# Reshaping a minibinder against 2-C-methyl-D-erythritol 2,4-cyclodiphosphate synthase

The surface covered on this bacterial enzyme consists of a helical stretch and the loops beside it, where hydrophobic side chains lie among arginines and aspartates. A 79-residue minibinder lays two helices across it. All structures and outcomes described here are computed, and none comes from an experiment.

Target sequence: MPGGTRIGIGYDSHRFADGRRLVLGGVAVPDARGLAGHSDGDAVCHAVIDAVLGAVAGADVGGLFPDTDPAWKDADSLVLLRHAWARVAAAGWRIGNLDLVVICHRPKIGPIAGAIRRSVAGALDADTERIGIKGKTPEGTSSLEDALVVHAVVLLERR

Starting binder: GKRRKKTKAELAAEKAELEKLDAELKKINAEAVAIAKKMNHAKSQKEFAELNKEFEKVMKEQVKVRRKVNRQYEKIARQ

The predicted pose of the binder on its target:
């Protein structure tokens, strides 16, 4: 009966852009450059969406965020995350845990980690302690030096 | 870029407007979350589709408010 567990991974990256509000996991970050791109640039939410949809082998959820709908492109990424989660939860899954790595020179993640963890946990109906996030700096070894990169790993548990 | 210094009163008014817009966005986001939670309990594909129609209507309004937020945020960031 139990489908056991599923693991999903997610990735998102955006170059920094002057004059934009930085939003990570639904948290607006003051005194920071925002991210370039076609969305609110919430790379945390995007990577998490990618991970949870990937964990359920994605085919039926591929239409949740159609590329042809401008509303999804500019949407608040927490709304997108919650919508994707509603679908995955309806399929009988729960968060086991979620771990995030944010790679960027700035901002430092530590001071905002708690707020991000709480925000993402709320979107996923998970206890905050199931959500990990840590920051890393590029060390001159990546072509993504002027970017913010997020890796997400999610463990889903069957209910 | 080019600077035209805002008065304290002008900056305060701009920040107050951003706060109002952020609050409006928060209401819309909360409505979207409420619909998404109802979708978790939909007992049929028809019920899920009806809730999704409501969700899309809210998302269209969310895009409009998000554009206002983005404009106000950029206005403040210019000083």
């Amino acid at each position: 009966m139990p489908g056991g567990t599923r693991i999903g991974i997610g990735y998102d990256s955006h170059r920094f852009a002057d004059g934009r509000r930085l939003v990570l996991g639904g948290v607006a970050v003051p005194d920071a450059r925002g991210l370039a791109g076609h969305s609110d640039g919430d790379a945390v939410c995007h990577a998490v969406i990618d991970a949870v949809l990937g964990a359920v082998a994605g085919a039926d959820v591929g239409g949740l965020f159609p590329d042809t709908d401008p509303a999804w492109k500019d949407a608040d990424s927490l709304v997108l995350l919650r919508h994707a989660w509603a679908r995955v939860a309806a399929a009988g899954w729960r968060i086991g845990n979620l771990d995030l790595v944010v790679i960027c020179h700035r901002p430092k993640i530590g001071p905002i980690a708690g707020a991000i963890r709480r925000s993402v946990a709320g979107a996923l109906d998970a206890d905050t302690e199931r959500i990990g996030i840590k920051g890393k700096t590029p060390e001159g070894t990546s072509s993504l030096e002027d970017a913010l990169v997020v890796h997400a790993v999610v463990l889903l548990e069957r209910r | 870029g080019k600077r035209r210094k805002k008065t304290k009163a002008e900056l305060a008014a701009e920040k107050a407007e951003l706060e109002k817009l952020d609050a409006e966005l928060k209401k819309i986001n909360a409505e979207a979350v409420a619909i998404a939670k109802k979708m978790n309990h939909a007992k049929s594909q028809k019920e899920f589709a009806e809730l999704n129609k409501e969700f899309e209507k809210v998302m269209k309004e969310q895009v409009k408010v998000r554009r206002k937020v983005n404009r106000q945020y950029e206005k403040i960031a210019r000083q």

Each candidate carries one or more replacements and is compared with the working design, the best binder up to that point. Residues belong to the binder unless marked as the target's.

## L18Q + D22Y + L25M + K37R

This candidate underperforms the starting binder in silico and has no reliable pose. In the first helix, L18 grazes target R21, D22 forms a salt bridge with it, L25 brushes target D76, and K37 sits near the like-charged target R82. Tyrosine gives up the bridging charge and arginine preserves the possible repulsion, but their effects cannot be separated.

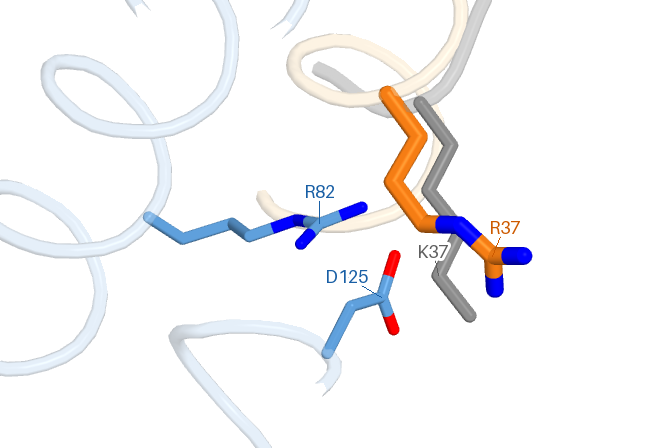
K37R overlaid on the earlier pose near target R82 and D125, with the old side chain gray, the new one orange and target residues blue. These views use one predicted model apiece and draw its polar contacts as dashes; the text counts only contacts that most of the models share.

## N29L + A36L + E56A + Y73E

Computed binding goes up, and this set becomes the working design. L29 gives up asparagine's hydrogen bond to target D76 but still packs against target D76 and V79. L36 rests on target R82 and H83, which alanine hardly reached. In the second helix, A56 removes a negative charge near target D69 and meets target W72, while E73 adds salt bridges to tyrosine's packing on target R20 and R21.

Elsewhere, Q62 gains a hydrogen bond to target D76, while A32, M39 and N40 lose their packing. Better charge matching plausibly helps, though the credit belongs to the whole set.

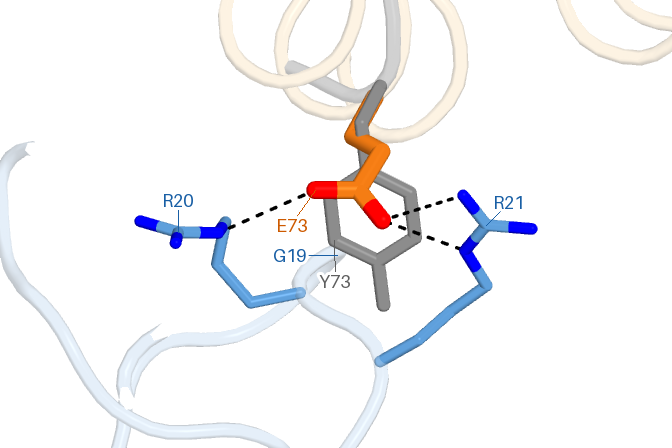
Y73E beside target G19, R20 and R21, with the old binder overlaid on the new pose.

## L29I + L36V + F55A + Q62R

The candidate is predicted to bind much more weakly, and its placement is uncertain. Beforehand, L29, L36 and F55 cover target W72, V79, R82 and H83, and Q62 hydrogen-bonds to target D76. Shrinking or reshaping that hydrophobic cover while lengthening a polar contact may spoil the fit, but no single cause is isolated.

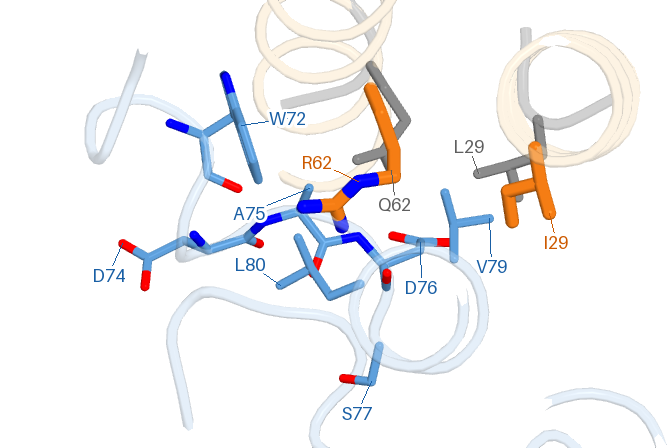
Q62R and L29I on the earlier pose, near target W72, D76 and V79.

## N70E

Computed binding drops sharply with N70E, and no dependable pose emerges. N70, in the second helix, hydrogen-bonds to the backbone of target H38 and S39. Glutamate is longer and cannot donate a hydrogen bond, so it probably fits this loop poorly.

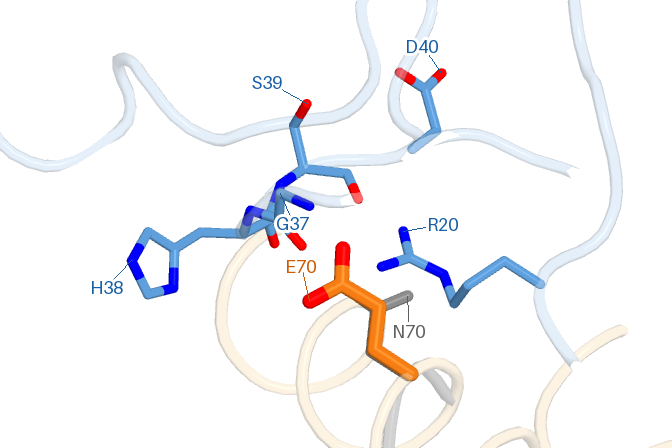
N70E on the earlier pose, near target H38, S39 and D40.

## F48V + N52L + F55M + A56F

This combination underperforms by a wide margin in silico, without a credible pose. In the working design, F48 packs on target R87, N52 hydrogen-bonds to target H83, F55 covers target W72, V79 and H83, and A56 touches target W72. Lost rings, a lost polar group or crowding at position 56 could each contribute.

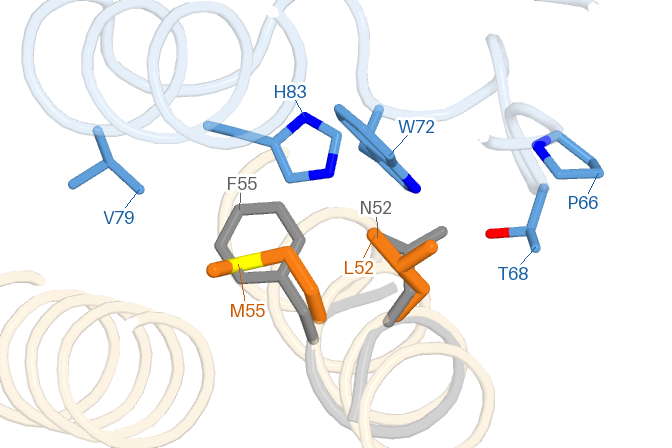
N52L and F55M on the earlier pose, near target W72, V79 and H83.

## N70K

With N70K, predicted binding is far weaker and the binder cannot be placed with confidence. Since both charges fare badly here, the backbone of target H38 and S39 seems to favor asparagine's short, neutral amide.

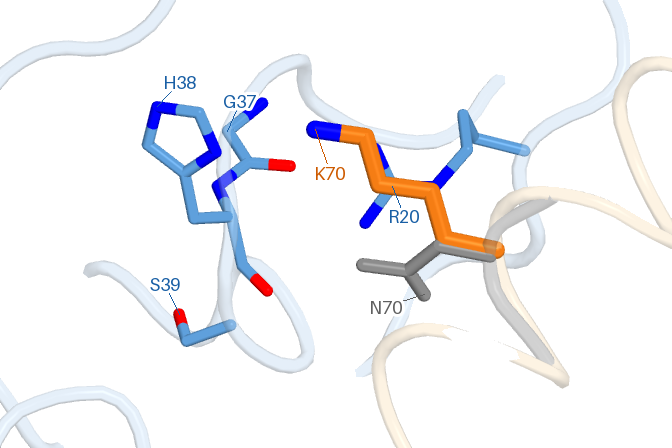
N70K on the earlier pose, near target R20, H38 and S39.

## N52E

N52E outperforms the working design in silico and is carried forward. Glutamate keeps the hydrogen bond to target H83, packs against it, and forms a salt bridge with target R87. Its extra length and charge appear to suit both neighbors. F48 also reaches target A90 and V33 meets target R82, although N70 loses its bond to target H38.

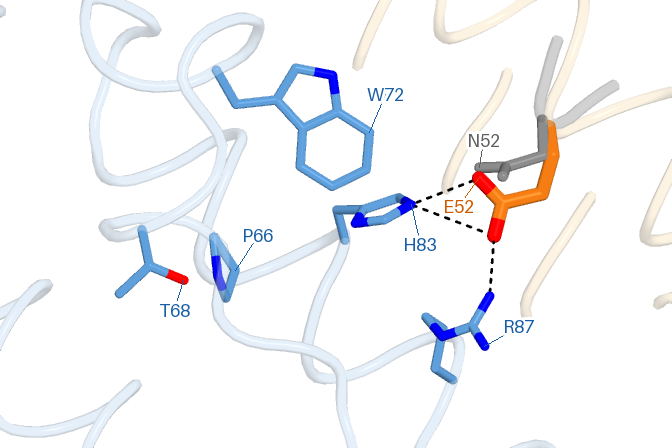
N52E near target W72, H83 and R87.

## D22G

Computed binding falls steeply for D22G, leaving no trustworthy pose. Glycine has no side chain to maintain the salt bridge with target R21, and its flexibility may also loosen the first helix.

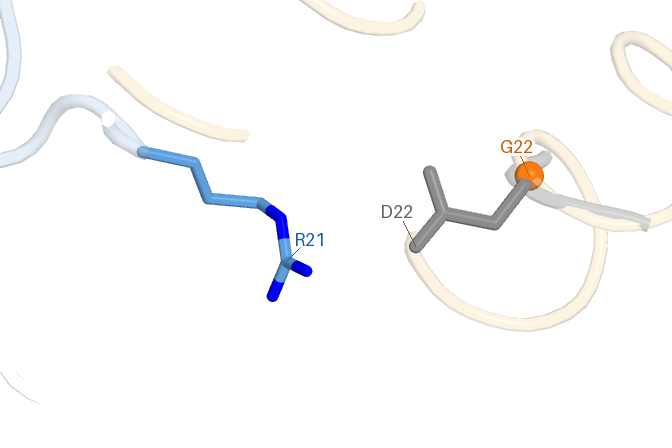
D22G beside target R21.

## R66K

R66K is predicted to bind far more weakly, with an unresolved pose. By now R66, in the second helix, packs on target S39 and D40 and forms a salt bridge with target D76. Lysine retains the charge, which suggests that arginine's reach and flat guanidinium group matter too.

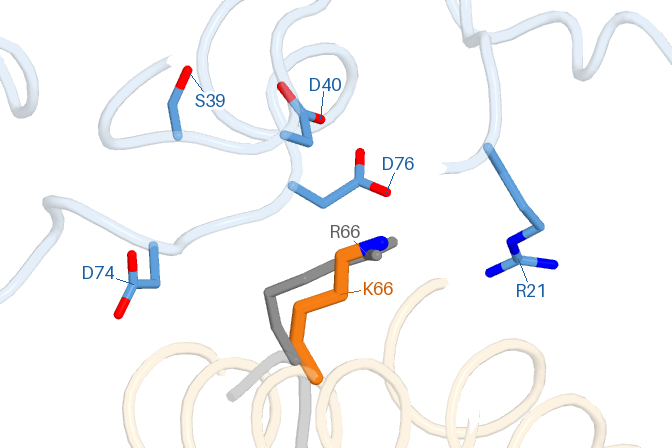
R66K near target S39, D40 and D76.

## R66Y

Tyrosine at position 66 also underperforms badly in silico and yields no reliable pose. Its ring offers a flat surface but no charge to pair with target D76. Together with the lysine result, this suggests the site needs both arginine's shape and its charge.

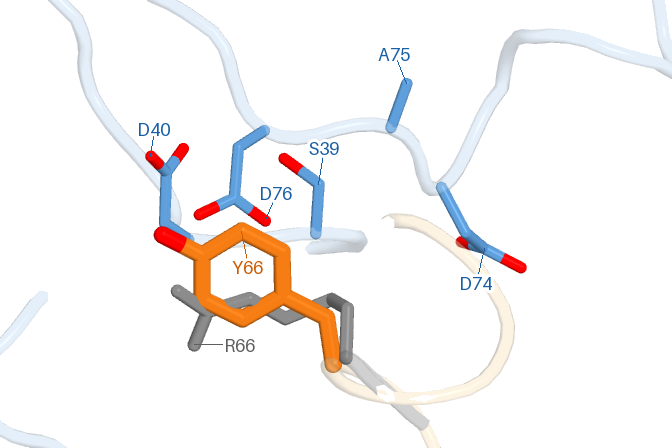
R66Y on the earlier pose, near target S39, D40 and D76.

## F55N

Computed binding goes down with F55N. Asparagine makes a hydrogen bond to target H83 but abandons phenylalanine's packing on target V79 and H83. The polar contact apparently does not repay the lost hydrophobic cover.

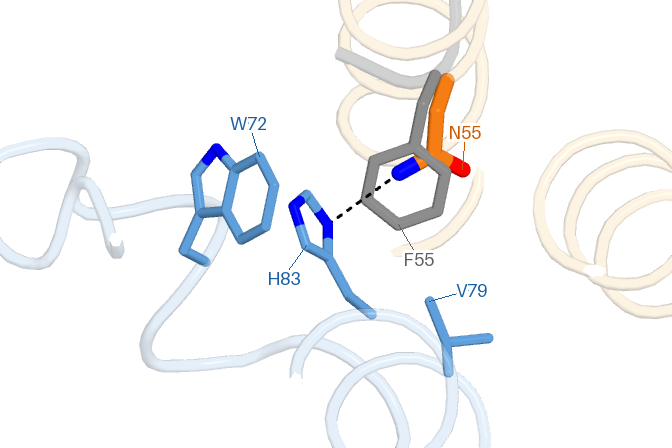
F55N near target W72, V79 and H83.

## R67W

The R67W candidate is predicted to bind more weakly. R67 packs against target D74 and forms a salt bridge with it, whereas tryptophan finds no steady partner. F48 also loses touch with target A90. Bulk seems a poor substitute for charge beside this acidic loop.

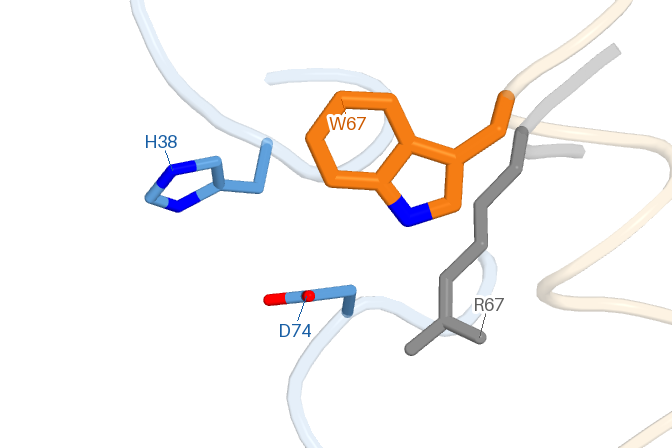
R67W near target H38 and D74.

## V63I

V63I raises computed binding and joins the working design. Valine packs on target D74 and A75, and isoleucine keeps those contacts while reaching target W72. The added carbon probably fills spare room while preserving valine's branched shape.

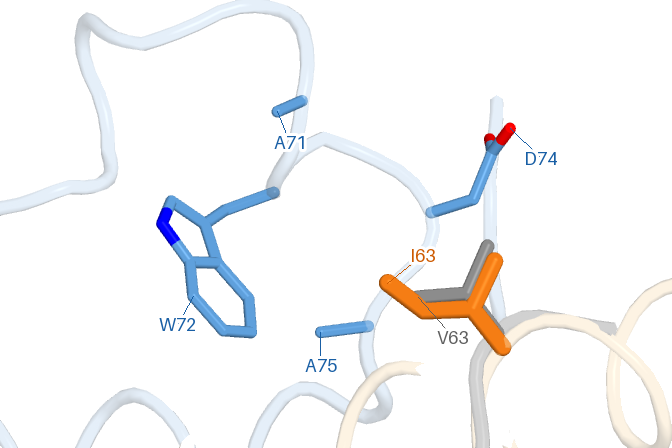
V63I near target A71, W72, D74 and A75.

## E52F

Predicted binding is much weaker with E52F. Phenylalanine still packs on target H83 but loses the hydrogen bond to it and the salt bridge with target R87. I63 gains contact with target A71, while A56 leaves target W72. Position 52 appears to depend on polar pairing more than packing.

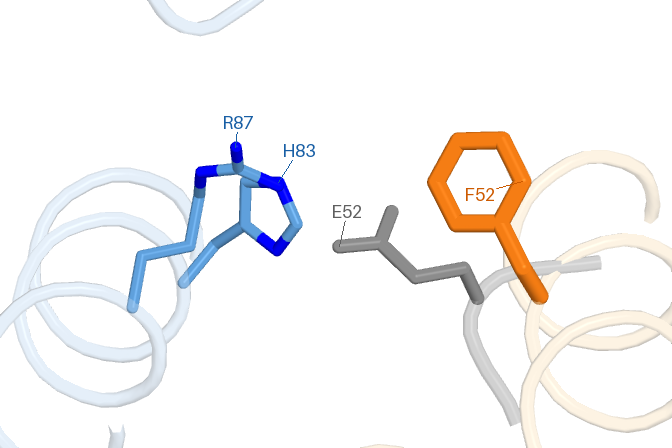
E52F beside target H83 and R87.

## D22K

D22K underperforms severely in silico, and its pose is uncertain. Lysine puts a positive charge where aspartate paired with target R21. Glycine and lysine both remove that salt bridge, making its loss a likely shared cause.

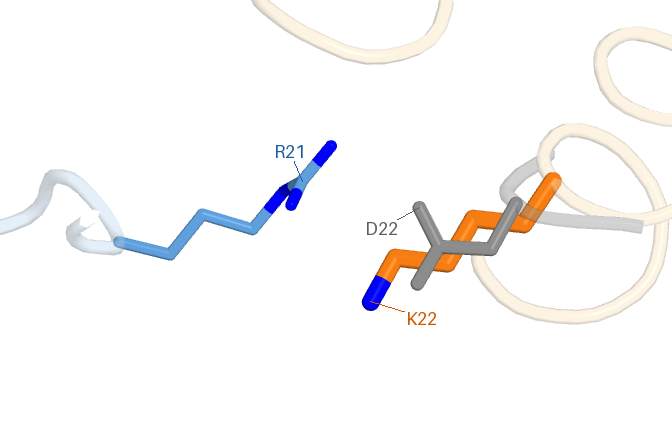
D22K beside target R21.

## L36F

For L36F, computed binding goes down steeply and no convincing pose is found. Leucine lies against target V79, R82 and H83. A larger, rigid ring may be too much for that space, although no clash is established.

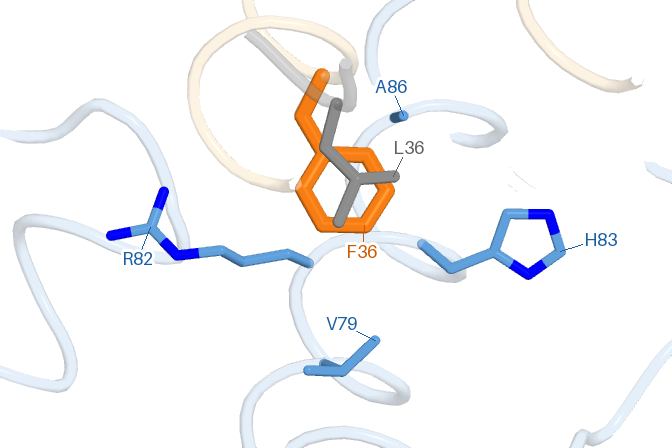
L36F near target V79, R82, H83 and A86.

## F48Y

The binder is predicted to hold more weakly with F48Y. Phenylalanine packs on target A86, R87 and A90, whereas tyrosine only skims target A86 and R87. The added hydroxyl may displace the ring from this largely nonpolar patch.

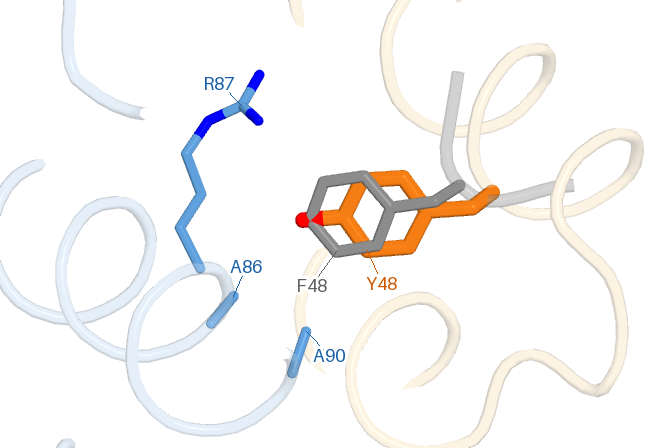
F48Y near target A86, R87 and A90.

## L25N

L25N is predicted to bind much more tightly and is kept. Leucine in the first helix only brushes target D76, while asparagine hydrogen-bonds to it. An amide donor likely suits this carboxylate better than a hydrocarbon does, complementing Q62 and R66 on the other helix.

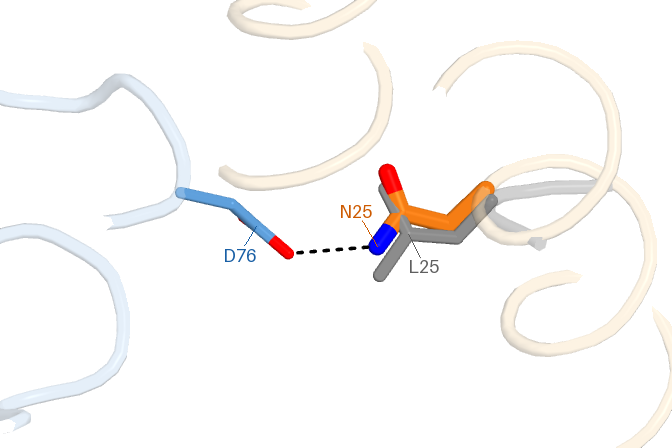
L25N beside target D76.

## The final design

The best design overall carries L25N + N29L + A36L + N52E + E56A + V63I + Y73E. It far outperforms the starting binder in silico, and its interface is predicted with confidence.

Final binder: GKRRKKTKAELAAEKAELEKLDAENKKILAEAVAILKKMNHAKSQKEFAELEKEFAKVMKEQIKVRRKVNRQEEKIARQ

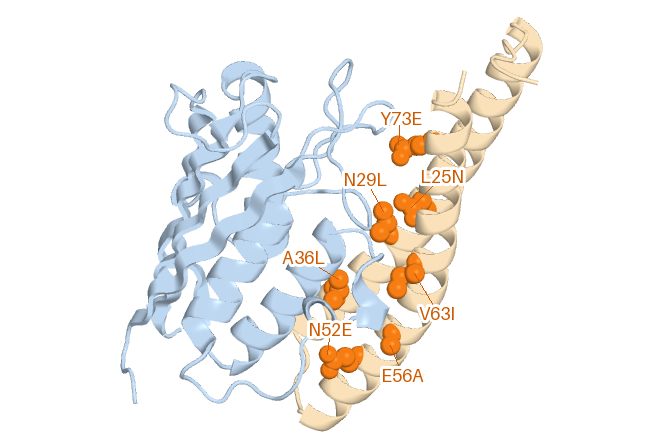
The final complex, with the target pale blue, the binder pale orange and side chains that differ from the start as orange spheres.

## What this target wants from a binder

The predictions favor a close-fitting hydrophobic center. L29, L36, F55, A56, M59 and I63 cover the region around target W72, A75, V79 and H83, while F48 lies on target A86, R87 and A90. Support for L29 and A56 comes only from combined replacements, and M59 is never varied.

Around that center, they favor matched polar partners. Target D76 takes amides at 25 and 62 and arginine at 66, target D74 takes arginine at 67, and the backbone of target S39 takes asparagine at 70. Acidic side chains face the target's arginines: D22 pairs with target R21, E52 with target R87, and E73 with target R20 and R21.

The predictions disfavor removing the acid at 22, placing a long charged side chain at 70, or substituting lysine for R66. They also argue against aromatic rings at 36, 52, 66 and 67, a hydroxyl on the ring at 48, and a small polar residue at 55.